Interviewer: The target is a glycosyltransferase family 2 protein from Candidatus Parcubacteria bacterium: MQNFQQDLPKVSVIIPTYNRPALIQRAIKSVLNQTHQNFEIVIVDDSPNDETEKVVKSFNDQRIKYIKNKERKGLSAARNQGIKASDPQSKYIAFLDDDDEYLPILLEKAVKKWKKTVRLLWFVPMQK

The starting nanobody, numbered sequentially along its chain, is: QVQLVESGGGSVQAGGSLRLSCAASGSIDNIFLMGWYRQAPGKQRELVAAIIINGRANYADFVKGRFTISRDNAKNTVYLQMNSLKPEDTAVYYCKADDILSLLTDEDYYYWGQGTQVTVSS

Co-folded model of the target and the binder:
């Protein structure tokens, strides 16, 4: 196996979203552009229609998981749902708001900081 | 509020097994992490094992494969299967549940059970 990204710890990035198809696109792109590439993206969508779903699915990236709720569950519950759906083999869990974005090296730096812990990672505040 | 009810403690001889249960009830939608801690007399409370709601488990080094933590999400219950018990495992075992707000704010949001006694005789 010659995939060097599999030697890096996997990060599950959880993005709750509600009716923000343009902003979720920017948030997703910011994760796809990370220097650290061993990740998954878990989208938890409380939106009342399928406009956001169409945007998310247009990325056509196998690392994106999409969950649509029939009714709005609220931000904390949606984040928890994202954790529940995340890959148990991921070493770290990170959060990104649908109206925010990561700087290109954020995951790389976060993984280096957290290498020395066996505990669940805290969400690192976004710096723009 | 979240209520945690532990069960399954008791006395066994060295080499024996016990299975602890912790059932969570109440406002549990935000609970992302549950685990077991223990406290022997005169010692500080220490982590034994913890499990995230996605199934990822973590263990203290002293467990060395003797204990297994598992979660039944439908019952909101976490189990600690304790095998090859040693007298050093004698302690009160506490269930802990962590609310996702502990990850999202500067404040800690967690709940403790009342504890269940485990006694291992030589």
């Amino acid at each position: 196996m010659q995939n060097f990204q599999q030697d890096l710890p996997k990060v599950s990035v959880i993005i709750p979203t509600y009716n923000r198809p343009a902003l979720i696109q920017r948030a997703i792109k910011s994760v796809l552009n990370q220097t650290h590439q061993n990740f998954e993206i878990v989208i938890v969508d409380d939106s009342p229609n399928d406009e956001t779903e169409k945007v998310v699915k247009s990325f056509n990236d196998q690392r994106i998981k999409y969950i649509k709720n029939k009714e709005r569950k609220g931000l904390s519950a949606a984040r928890n749902q994202g954790i529940k759906a995340s890959d148990p083999q991921s070493k770290y869990i990170a959060f990104l708001d649908d109206d925010d974005e990561y700087l290109p090296i954020l995951l790389e730096k976060a993984v280096k900081k957290w290498k020395k812990t066996v505990r669940l990672l805290w969400f690192v505040p976004m710096q723009k | 509020q979240v209520q945690l009810v532990e069960s399954g403690g008791g006395s066994v001889q060295a080499g024996g097994s016990l299975r602890l249960s912790c059932a969570a009830s109440g406002s549990i939608d935000n609970i992302f992490l549950m685990g077991w801690y223990r406290q022997a007399p005169g010692k500080q409370r220490e982590l034994v094992a913890a499990i995230i709601i996605n199934g990822r488990a973590n263990y203290a080094d002293f467990v060395k494969g003797r204990f297994t933590i598992s979660r039944d999400n439908a019952k909101n219950t976490v189990y600690l299967q304790m095998n090859s018990l040693k007298p050093e495992d004698t302690a009160v075992y506490y269930c802990k549940a962590d609310d996702i707000l502990s990850l999202l704010t500067d404040e800690d949001y967690y709940y403790w059970g009342q504890g269940t006694q485990v006694t291992v005789s030589s």

Designer: All structures and binding effects here are model predictions, and experiments might show something different.

Interviewer: In the binder's CDR3, S102 grazes target W122, while L103 rests against target L120 and W122. What do S102->N and L103->F together do to the strength of the complex?

Designer: They are predicted to weaken it greatly, leaving no reliable pose. Both side chains grow, so crowding is plausible, but I can't separate their effects. The starting design remains the incumbent.

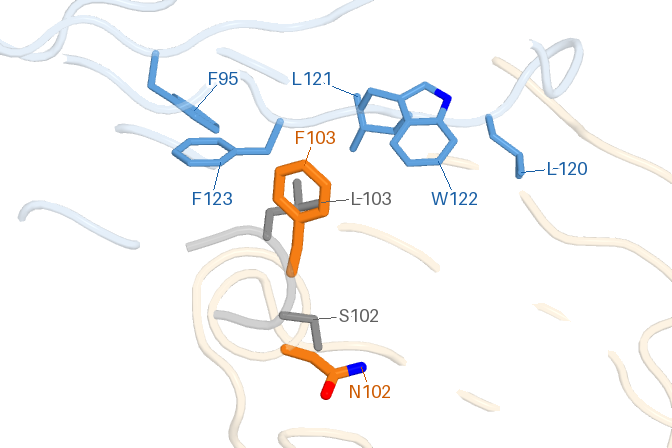
L103->F and S102->N near target F95, L120 and W122, with old side chains gray, new ones orange and target residues blue. Dashes in these pictures mark polar contacts in a single prediction; the description keeps to bonds found in a majority of the models.

Interviewer: D29 in CDR1 makes a backbone hydrogen bond to target N80, and N58 in CDR2 brushes target R119. If we make D29->G and N58->S, do we lose affinity?

Designer: Yes, predicted affinity falls sharply, and the binder's placement becomes uncertain. Glycine may loosen CDR1, though the serine could also contribute. Neither is kept.

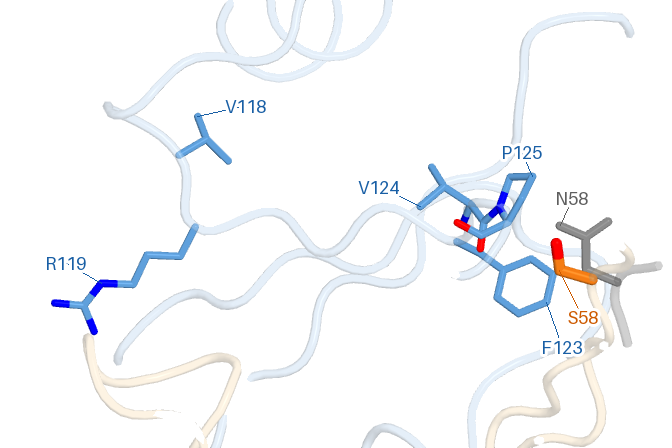
N58->S with target V118, R119 and F123.

Interviewer: N30 in CDR1 lightly touches target S76, A77 and N80, while D108 in CDR3 has no consistent contact. What do you expect from N30->S with D108->E?

Designer: Binding is likely improved, and this mutant becomes the incumbent. S30 settles against target S76, E108 still has no regular partner, and binder I53 loses its contact with target N80. The smaller serine may fit better beside the helix, but either substitution could be responsible.

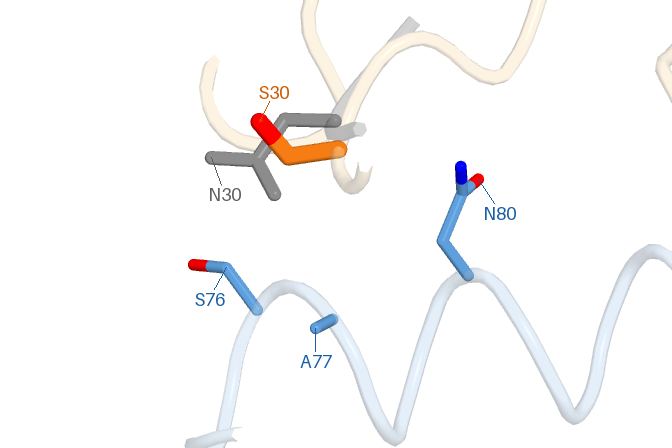
N30->S with target S76, A77 and N80.

Interviewer: In CDR2, I53 lies against target I83 and K84, and G55 just reaches target P88. Does a mutant with I53->L and G55->Y retain, exceed or fall short of the incumbent's binding?

Designer: It falls far short in the prediction, with no dependable pose. Leucine branches differently from isoleucine, and tyrosine adds bulk where the loop may need glycine's freedom to turn. Either could spoil the fit.

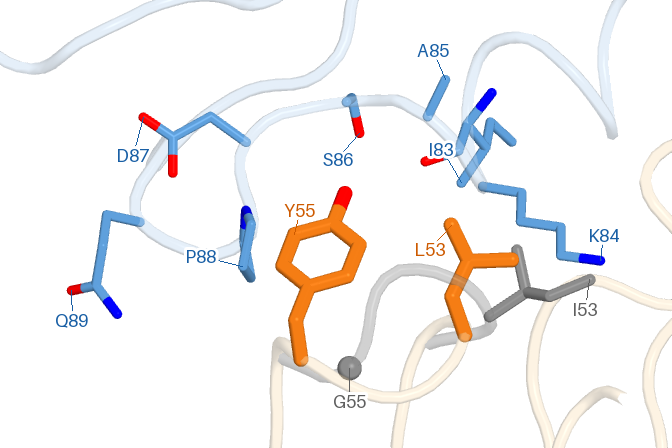
I53->L and G55->Y laid onto the earlier design's pose, with target I83, K84 and P88.

Interviewer: Take I53->M, at that same contact with target I83 and K84, plus L101->I in CDR3, where the leucine skims target S76. What happens to the complex?

Designer: It is predicted to be much weaker, with no clear docking position. Both positions stay hydrophobic, so I infer that shape matters at one or both.

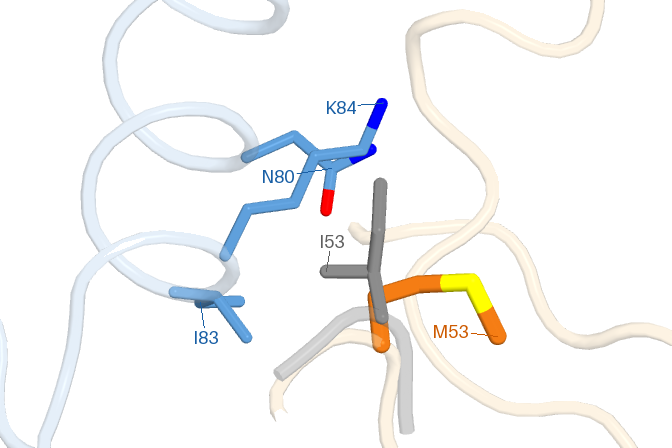
I53->M with target N80, I83 and K84.

Interviewer: Suppose we make only D29->G, at the binder residue whose backbone bonds to target N80. Do we lose affinity?

Designer: Yes, predicted affinity falls, though less severely than when N58->S accompanies it, and the pose is again uncertain. Glycine can still form backbone hydrogen bonds, so the aspartate may help by holding CDR1 in a suitable shape.

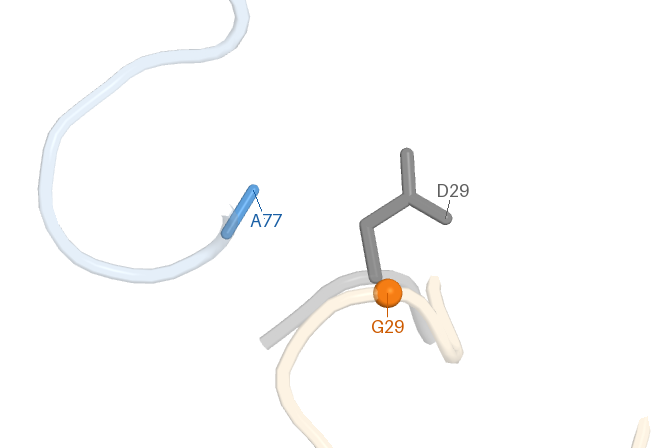
D29->G beside target A77.

Interviewer: Now pair D29->L, at that N80 contact, with L104->V in CDR3, where the leucine meets target R79 and F95. What is the expected outcome?

Designer: Binding is likely much impaired, and no convincing pose emerges. Leucine lacks aspartate's polar group, and valine may be too short to reach target F95. The blame can't be divided.

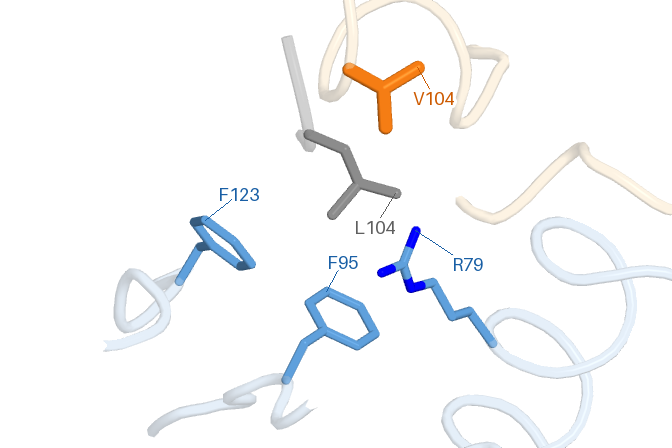
L104->V laid onto the earlier design's pose, with target R79, F95 and F123.

Interviewer: I100 in CDR3 contacts target S76, R79, N80, I83 and F95. How does I100->V compare with the incumbent?

Designer: It exceeds it in predicted binding and takes its place. Of those contacts, V100 keeps only S76, so they don't explain the gain. Valine is one carbon smaller with the same branching near the backbone, which might let the loop sit more comfortably.

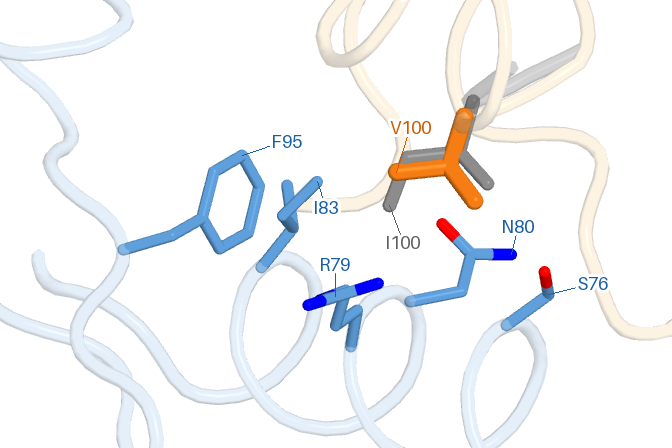
I100->V with target S76, R79, N80, I83 and F95.

Interviewer: In this incumbent, binder N58 leans on target W122, and binder L104 on target R79 and F95. What do N58->I and L104->F do to the complex?

Designer: They strengthen it, according to the prediction, and both are carried forward. I58 now sits against target L120, a natural hydrophobic pairing. F104 keeps R79 and F95 as partners, and its ring could suit both the arginine and the aromatic neighbor. Either or both may supply the gain.

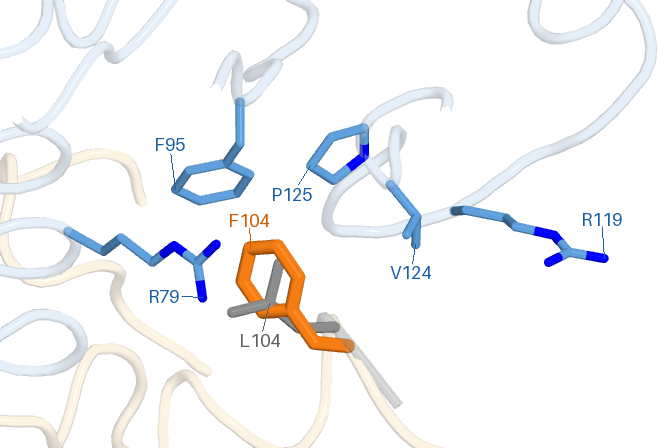
L104->F with target R79, F95 and V124.

Interviewer: Binder L103 now rests on target F95. If we make L103->S, do we lose affinity?

Designer: Yes, the computed loss is large. S103 leaves F95 and only grazes target V124. With no other substitution involved, this suggests that leucine's hydrophobic bulk against the ring is important, and a small polar group can't replace it.

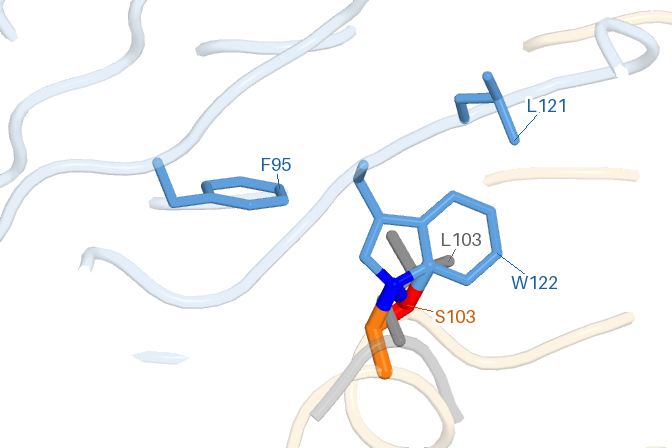
L103->S with target F95, L121 and W122.

Interviewer: Binder I58 contacts target L120, and binder F104 contacts target R79 and F95. What should we expect from I58->E with F104->G?

Designer: Binding is likely far poorer than the incumbent's. E58 still reaches L120, but G104 gives up both partners and only brushes target F123. Elsewhere, binder R56 gains contact with target K91, and binder S30 loses target S76. Removing the ring probably costs packing, and a charge beside leucine may add to the damage.

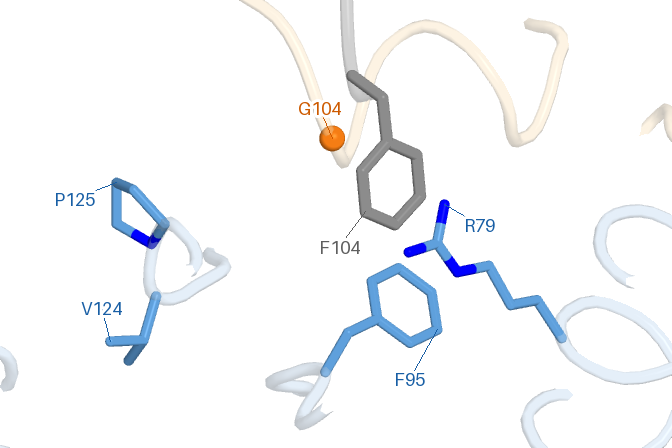
F104->G with target R79, F95 and V124.

Interviewer: Binder G55 currently has no lasting target contact, while F104 lies on target R79 and F95. Does G55->I with F104->N retain, exceed or fall short of the incumbent's binding?

Designer: It is predicted to fall well short, without a trustworthy pose. Asparagine is a poor substitute for a hydrophobic ring, and isoleucine could strain the CDR2 turn, so there are two possible causes.

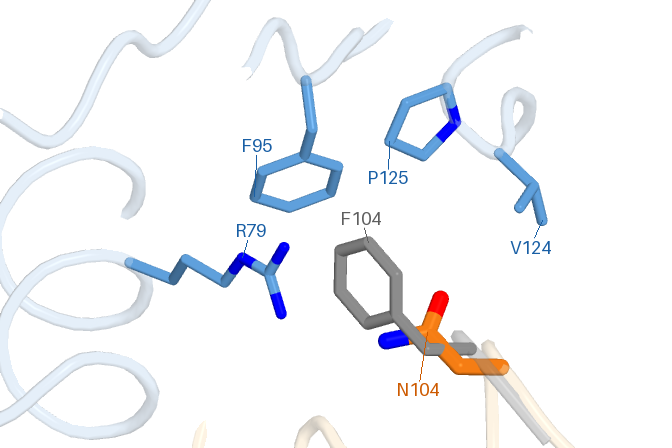
F104->N laid onto the earlier design's pose, with target R79, F95 and V124.

Interviewer: N54 in CDR2 nestles against target K84 and P88 and hydrogen-bonds to target S86. What does N54->W do to the complex?

Designer: It weakens it greatly in the model, and the binder finds no settled position. A compact amide seems suited to this spot where the target's helix gives way to a loop. Tryptophan is probably too large and unlikely to reproduce the bond.

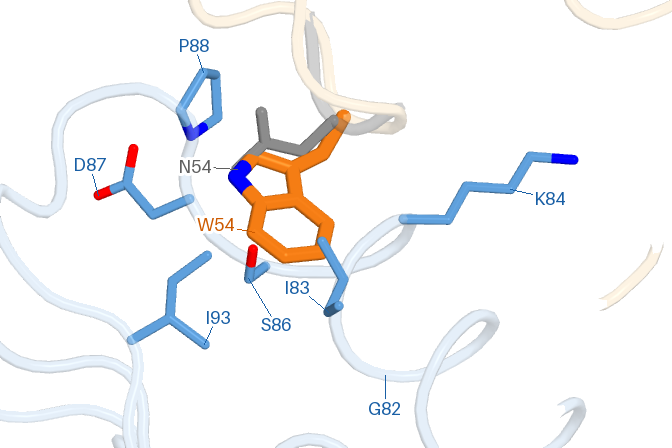
N54->W laid onto the earlier design's pose, with target K84, S86 and P88.

Interviewer: Consider N54->A, at that same site by target K84, S86 and P88, with D29->I, where the binder's backbone bonds to target N80. Do we lose affinity?

Designer: Yes, predicted affinity drops steeply, and the pose is unresolved. Alanine avoids excess bulk but has no side chain able to hydrogen-bond. That fits a need for asparagine's amide, although losing D29 could also account for the drop.

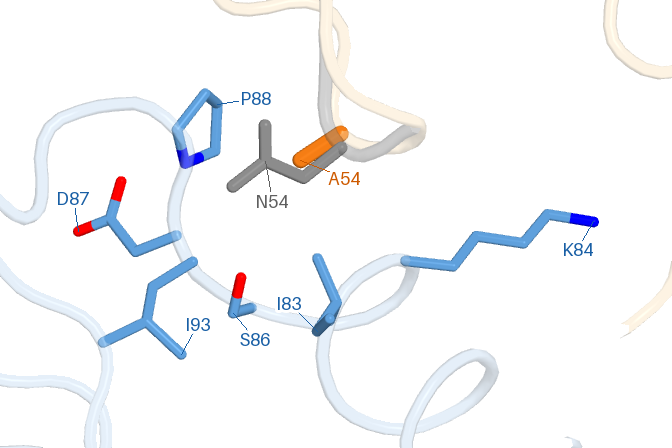
N54->A laid onto the earlier design's pose, with target K84, S86 and P88.

Interviewer: Binder I53 sits on target I83 and K84, and binder I58 on target L120. What is the expected outcome of I53->F with I58->T?

Designer: Binding is likely much worse, with no credible pose. Phenylalanine may crowd the helix, while threonine offers L120 less hydrophobic surface. Leucine, methionine and phenylalanine at 53 all appear in poorer mutants, but always alongside another substitution.

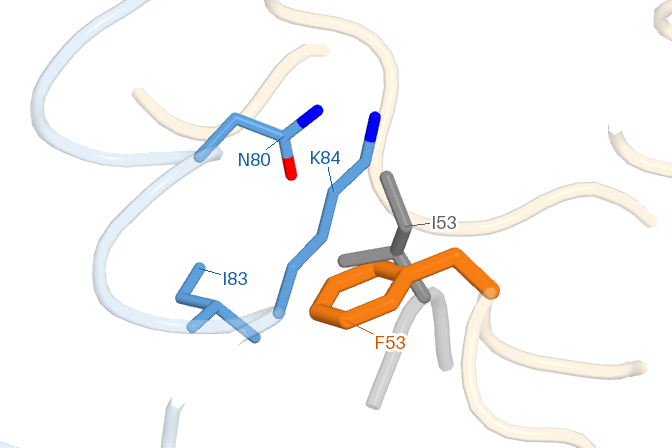
I53->F with target N80, I83 and K84.

Interviewer: Which design is best overall?

Designer: The one carrying N30->S, N58->I, I100->V, L104->F and D108->E. Its predicted binding is far better than the starting design's, with moderate confidence in the interface. Its sequence is: QVQLVESGGGSVQAGGSLRLSCAASGSIDSIFLMGWYRQAPGKQRELVAAIIINGRAIYADFVKGRFTISRDNAKNTVYLQMNSLKPEDTAVYYCKADDVLSLFTDEEYYYWGQGTQVTVSS

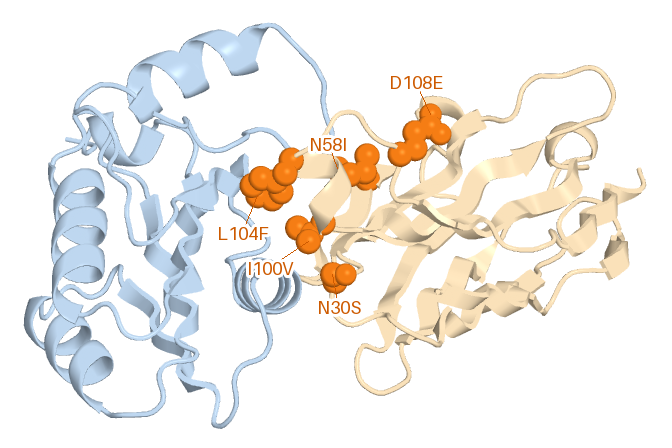
The final complex, with the target pale blue, the binder pale orange and side chains that differ from the start as orange spheres.

Interviewer: What does this target want from a binder?

Designer: The predictions favor hydrophobic cover for target F95, supplied by binder L103 and F104, with F104 also meeting target R79. Along the target's helix, they favor compact S30 and V100 by S76, backbone hydrogen bonds from D29 and I31 to N80, and hydrophobic F32 and I53 against I83.

In the following target loop, binder N54 provides a small polar partner for S86, and binder R56 bonds to the backbone of S90 and K91. Binder L33, I58 and I52 cover target L120 and L121.

Single substitutions give the clearest support, favoring valine over isoleucine at 100 and arguing against glycine at 29, tryptophan at 54 and serine at 103. Paired ones suggest, less firmly, keeping I53 and G55 and avoiding small or polar side chains at 58 and 104.